Interviewer: What is the target?

Designer: A Cd(II)/Pb(II)-responsive transcriptional regulator from Streptomyces, possibly just one domain of it.

Interviewer: The target sequence is MDLSIGEVARRSGLSVHALRFYEREGLFANPVRRLSNGRRVYHEADVEWLAVCTKLRSSGMPLPVIRQYVELARQGPGNEHERLELLRRHERQVEAQIQELRETLEVMRYKVRIYEEHIARGEADRLWNPSSRSRPEPETSRDTP

The starting 63-residue minibinder is VFFFDDSQFNPFDRALLAALAPILGPIGIQILKWDIAIERYAENTPLTPADKEEEEEERRVRR

In silico complex, binder last:
Amino acid sequence: MDLSIGEVARRSGLSVHALRFYEREGLFANPVRRLSNGRRVYHEADVEWLAVCTKLRSSGMPLPVIRQYVELARQGPGNEHERLELLRRHERQVEAQIQELRETLEVMRYKVRIYEEHIARGEADRLWNPSSRSRPEPETSRDTP
Amino acid sequence: VFFFDDSQFNPFDRALLAALAPILGPIGIQILKWDIAIERYAENTPLTPADKEEEEEERRVRR
């Protein structure tokens, strides 16, 4: 059940360079085996493990944190609470960024609503215009910063 | 307090990361750091003869 680096790249969606980087950074659960000619060979289980690492990477987990998680997993049973704490810390960071984005979205929704209301009332000239302050012009105002 | 070690990034990459951090946020900046680190590894790490053979095999079986 030996897989080449190209087959693993195709199955995992990782580039060959990313696979070599993952190996260099110690992110494989088991040492990567080599054929007698020096080429890498992988197991099916390596593909599943890479999917886990890649999901953690895609969630924005820092490389050193993933490396710590892998090291704890390699040490065997008994440190599950430490592994859980690494995951929970990252979960809290993701939650915090979701809250920041939600607040930003509400600001933008408010700005959009203000523009819609002024346009609907024919008061578009009262929107921000840095070139003209309080001039009642019934004609075109093309400046919108 | 353990943050991503920025010392492994060159000054251009650090400047880009600093400029984009307020836009991308803490999660997005870490994703960008991953992509940069892999790209710099690919640029700065010489291929061994076995690596070169692997690259040629990849090209032969690509569809």

Where does it sit?

Designer: Its second helix lies along the target's Phe21, Arg57, Leu63 and Gln97, while its third faces the target's Arg20, Arg39 and Arg40. All structures and binding outcomes here are computed predictions, not measurements.

Interviewer: With that design as the template, what does the binder mutant W34F/E55F do?

Designer: Trp34 nestles among target residues including Phe21, Leu27, Leu63 and Ile66, hydrogen-bonding to Met61's backbone; Glu55 pairs with target Arg20. The mutant is predicted to be harmless, leaving the template unchanged. Phe34 loses the hydrogen bond and some packing, but Phe55 packs against the target's Ile5, Val16, Arg20 and Arg40, perhaps compensating.

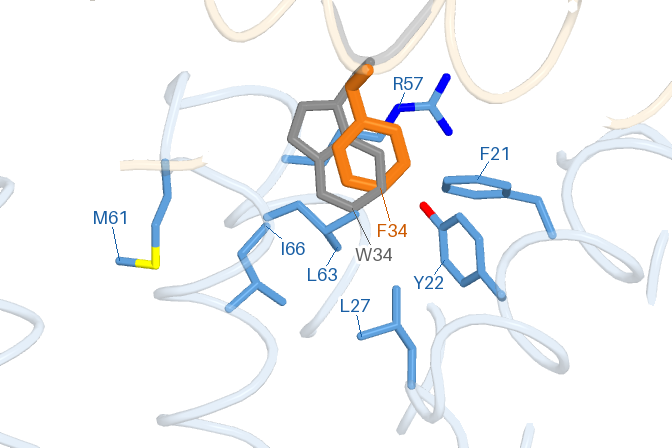
W34F near Phe21, Leu63 and Ile66, with the old side chain gray, the new orange and target residues blue. In every panel, a dashed line is a polar contact in that particular model; the discussion ignores those that don't recur across predictions.

Interviewer: What about L24H/E54D?

Designer: Leu24's backbone hydrogen-bonds to target Gln97, and Glu54 forms salt bridges with target Arg20 and Arg40. No change is predicted, so the template stays. His24 only grazes Gln97. The shorter Asp54 loses Arg20 but holds Arg40, which may suffice.

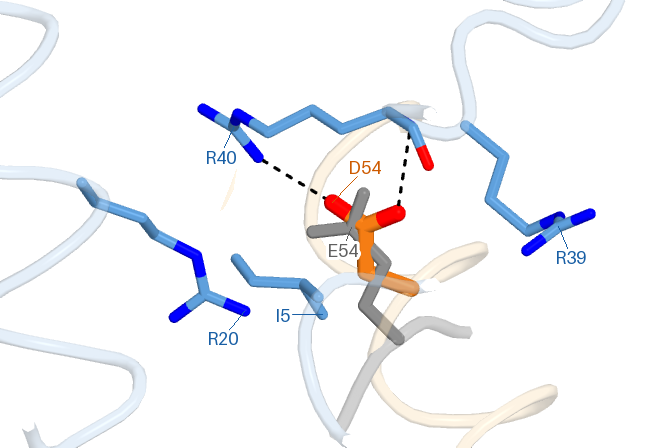
E54D with target Arg20, Arg39 and Arg40.

Interviewer: And D35N/A42L/E53R?

Designer: Asp35 pairs with target Arg57, Ala42 touches target His17, and Glu53 rests on target Arg39. This is a predicted loss. Asn35 keeps only a hydrogen bond, Leu42 still meets His17, and Arg53 bonds to target Asn37's backbone. Removing two acids and adding an arginine probably suits this basic surface poorly.

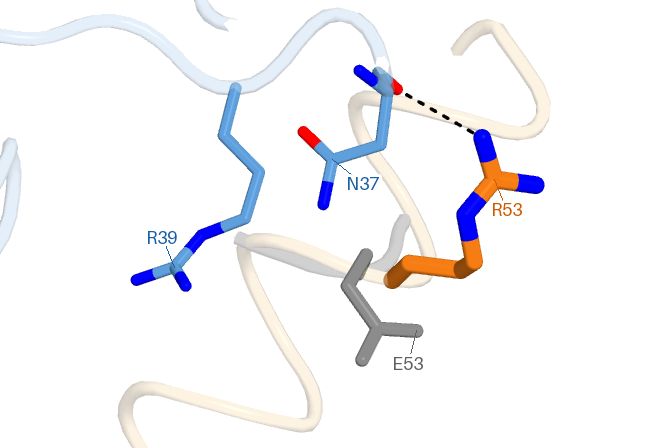
E53R with target Asn37 and Arg39.

Interviewer: How does Y41F/D51Y fare?

Designer: Tyr41 lies against target Arg20, Phe21 and Arg24; Asp51 pairs with target Arg20 and Arg40. The combination is predicted to be harmful. Phe41 keeps the same neighbors, whereas Tyr51 gives up both salt bridges, the likelier cost.

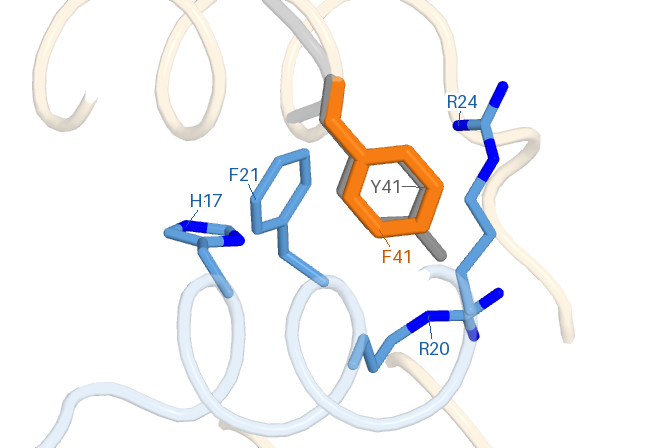
Y41F with target Arg20, Phe21 and Arg24.

Interviewer: What happens with A37I/E53A?

Designer: Ala37 touches target Phe21, and Glu53 touches target Arg39. A gain is predicted, and this becomes the template. Both partners are retained, while the binder's Trp34 trades Phe21 and Tyr22 for Pro62. Isoleucine may cover Phe21 better, though neither substitution is isolated.

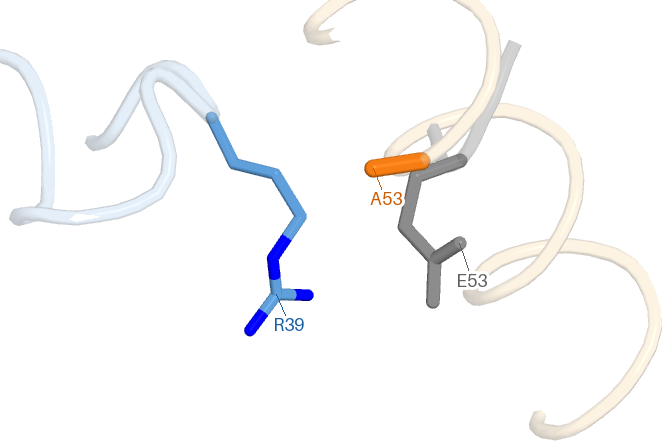
E53A with target Arg39.

Interviewer: And D51E/E57K?

Designer: Asp51 pairs with target Arg20 and Arg40, and in this template Glu57 pairs with target Arg39. The prediction is a loss. Glu51 preserves both salt bridges, but Lys57 puts positive charge beside Arg39, so repulsion is a plausible cause.

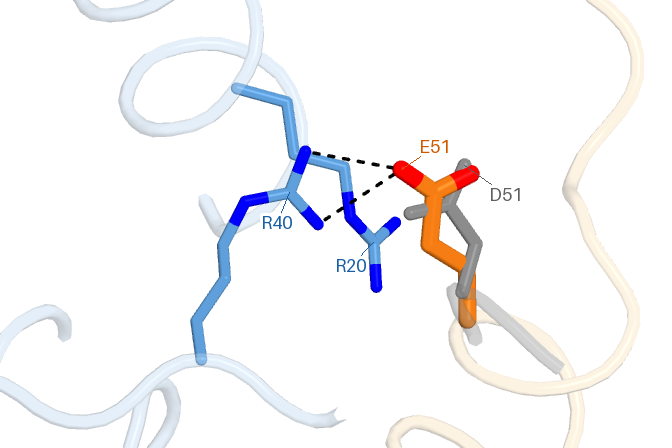
D51E with target Arg20 and Arg40.

Interviewer: What of I27H/E57Q?

Designer: Ile27, early in the second helix, packs against target Gln93, Val94 and Gln97; Glu57 has its Arg39 salt bridge. Together they are predicted to be harmful. His27 shifts to target Ser58 and Ser59, and Gln57 touches Arg39 without pairing charges. Abandoning the Val94 patch may matter.

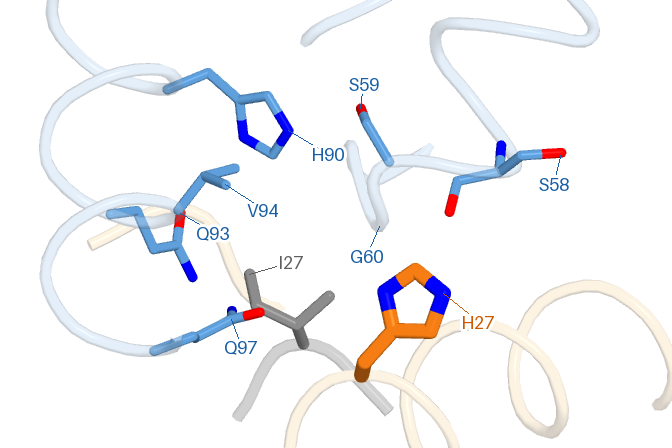
I27H with target Ser58, Ser59, Val94 and Gln97.

Interviewer: How about E54K/E57W?

Designer: Between them, these glutamates engage the target's Arg20, Arg39 and Arg40. The predicted loss is large. No reliable binding arrangement emerges, so new contacts can't be described. A lysine facing that arginine cluster is the natural suspect.

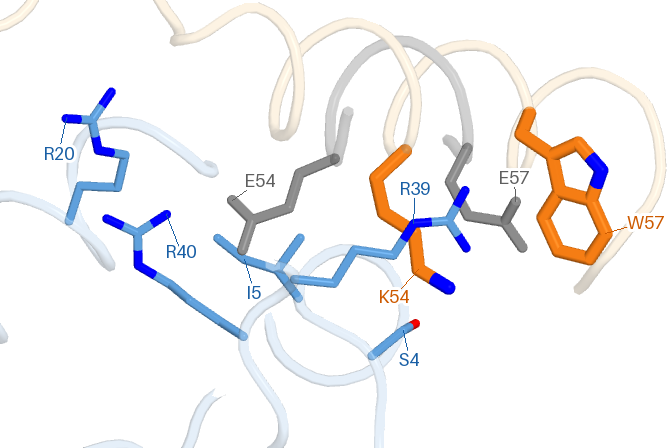
E54K/E57W with target Arg20, Arg39 and Arg40.

Interviewer: And A50G/E57F?

Designer: Ala50, in the third helix, touches target Gly38, and Glu57 pairs with target Arg39. This mutant is predicted to be helpful and becomes the template. Gly50 makes little contact, while Phe57 packs against target Ser4 and Arg39. An aromatic face against arginine may more than replace the salt bridge, though glycine could contribute too.

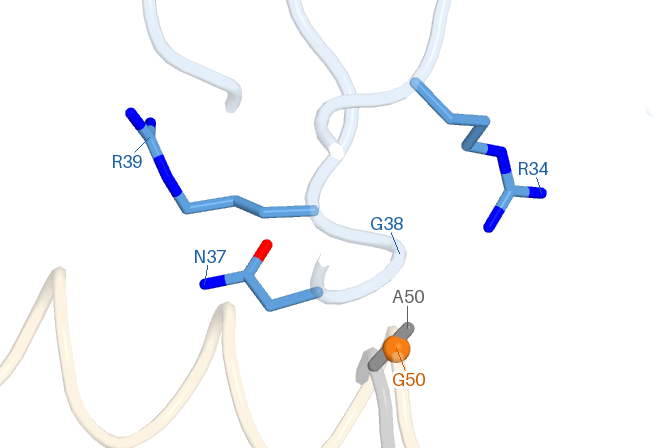
A50G with target Asn37, Gly38 and Arg39.

Interviewer: What does F3D/I31R/R63Q do?

Designer: Phe3, in a loop, brushes target Pro62, Pro64 and Arg89. Ile31 rests on target Ser58 and Gly60, and the binder's terminal Arg63 has no lasting partner. It's a predicted gain, and all three carry forward. Arg31 hydrogen-bonds to Ser58's backbone, while Asp3 and Gln63 contribute little contact. That bond may help, but the credit can't be divided.

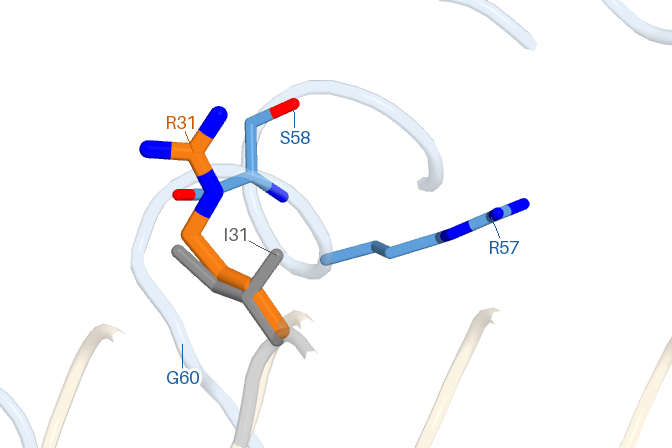
I31R with target Arg57, Ser58 and Gly60.

Interviewer: What about Y41I/P49L?

Designer: Tyr41 spans target Arg20, Phe21 and Arg24, while Pro49 hardly reaches target Asn37. The pair is predicted to be harmful. Leu49 remains peripheral and Ile41 loses Arg20, suggesting that a broad ring covers this patch better.

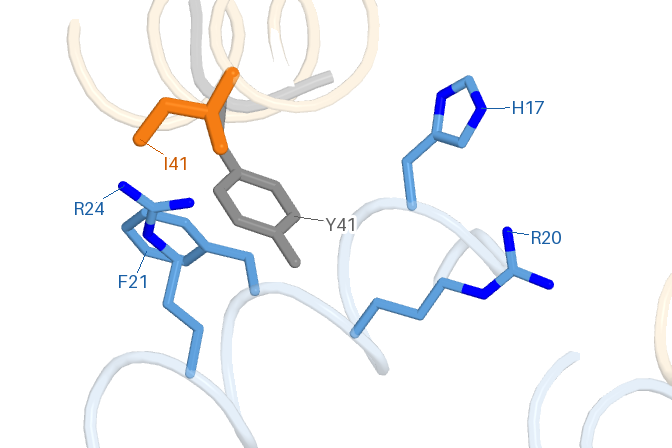
Y41I with target Arg20, Phe21 and Arg24.

Interviewer: And W34V/L47W?

Designer: Trp34 now contacts target Leu27, Arg57, Pro62, Leu63 and Ile66, plus Met61's backbone. Leu47, in a loop, skims target Arg20. A large loss is predicted. Val34 reaches only Arg57 and Leu63, and Trp47 finds no stable partner. Since phenylalanine was tolerated earlier, valine is probably too small for the pocket.

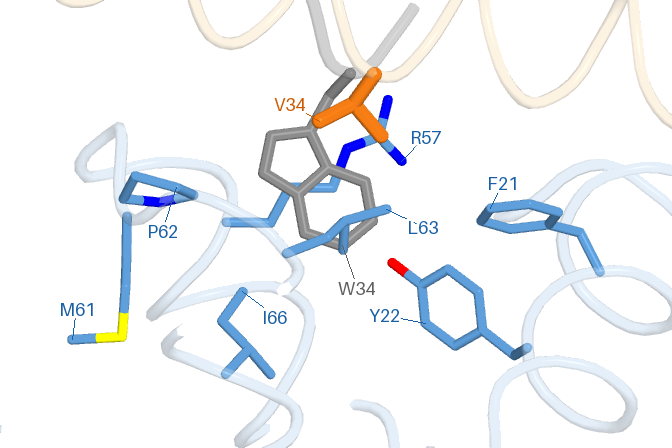
W34V with target Arg57, Met61, Leu63 and Ile66.

Interviewer: How does E55Y/F57R fare?

Designer: Glu55 pairs with target Arg20, and Phe57 lies on target Ser4 and Arg39. This is predicted to be very harmful. Tyr55 scarcely meets Arg20, and the binder's new arginine sits close to Arg39. As with lysine there, like charges probably repel.

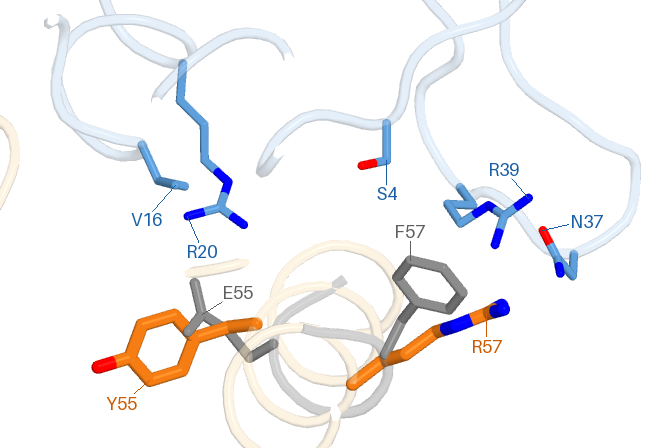
E55Y/F57R with target Ser4, Arg20 and Arg39.

Interviewer: What happens with F4L/E55D?

Designer: Phe4 reaches from its loop to target Pro62 and Leu63; Glu55 pairs with target Arg20. The outcome is a predicted loss. Asp55 keeps the salt bridge, but Leu4 loses Pro62, as does the binder's Trp34. Thinner packing there may be responsible.

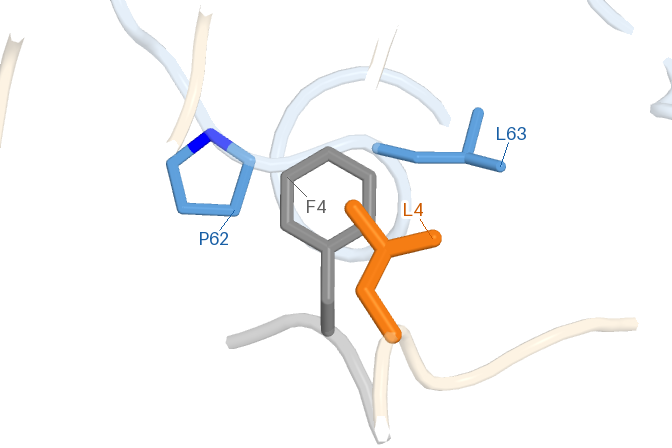
F4L with target Pro62 and Leu63.

Interviewer: And I38V/A53W?

Designer: Ile38 sits against target Ala18 and Phe21, and Ala53 against target Asn37. These are predicted to be harmful together. Val38 keeps both partners and Trp53 adds a hydrogen bond to Asn37, so their own contacts don't explain it. Elsewhere, the binder's Trp34 and Phe57 lose some packing.

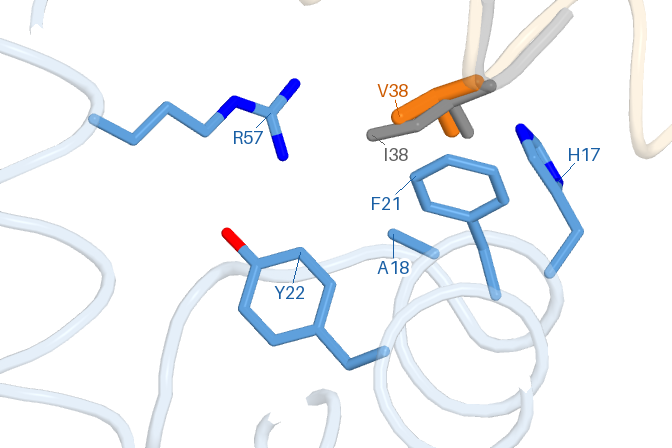
I38V with target Ala18 and Phe21.

Interviewer: What about I27E/E54D?

Designer: Ile27 contacts target Val94 and Gln97; Glu54 pairs with target Arg20 and Arg40. A loss is predicted. Glu27 makes no lasting contact, and Asp54 again drops Arg20. Because E54D was tolerated in an earlier mutant, losing the nonpolar side chain at 27 is the likelier cause.

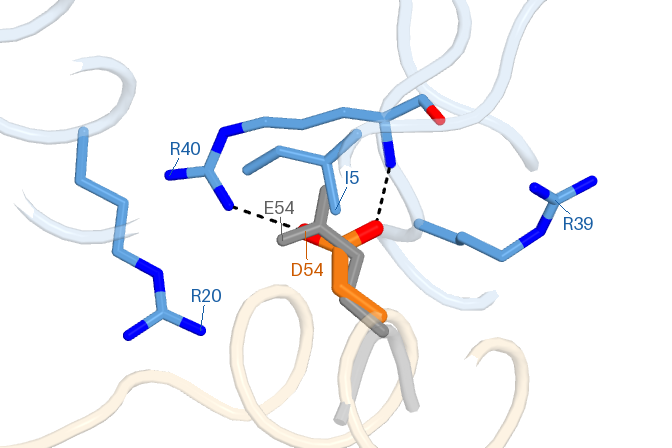
E54D with target Ile5, Arg20 and Arg40.

Interviewer: Which design comes out best?

Designer: The template carrying F3D/I31R/A37I/A50G/E53A/E57F/R63Q, a large predicted gain over the start, with a confidently modeled interface.

Its sequence is VFDFDDSQFNPFDRALLAALAPILGPIGIQRLKWDIIIERYAENTPLTPGDKAEEEFERRVRQ

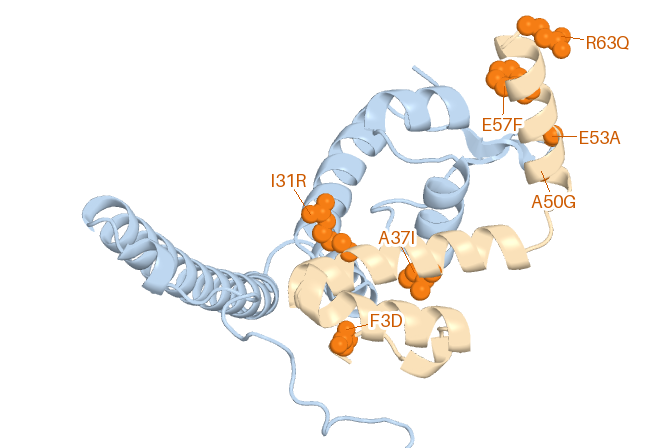
The final complex, with the target pale blue, the binder pale orange and substituted side chains as orange spheres.

Interviewer: So what does this target want from a binder?

Designer: Every mutant combines substitutions, so single-position lessons are inferences. The predictions favor a large aromatic at binder position 34, beside target Leu63, and nonpolar side chains at 27 against Val94 and at 37 and 38 against Phe21. They favor keeping Phe4 and Tyr41, with Arg31 reaching the target's Ser58 backbone. Acids suit 35, facing target Arg57, and 51 and 54, facing the Arg20 and Arg40 pair. Alanine suits 53, and phenylalanine suits 57, against target Arg39. They disfavor a small residue at 34, polar ones at 27, and positive charge at 53, 54 or 57, near the target's arginines.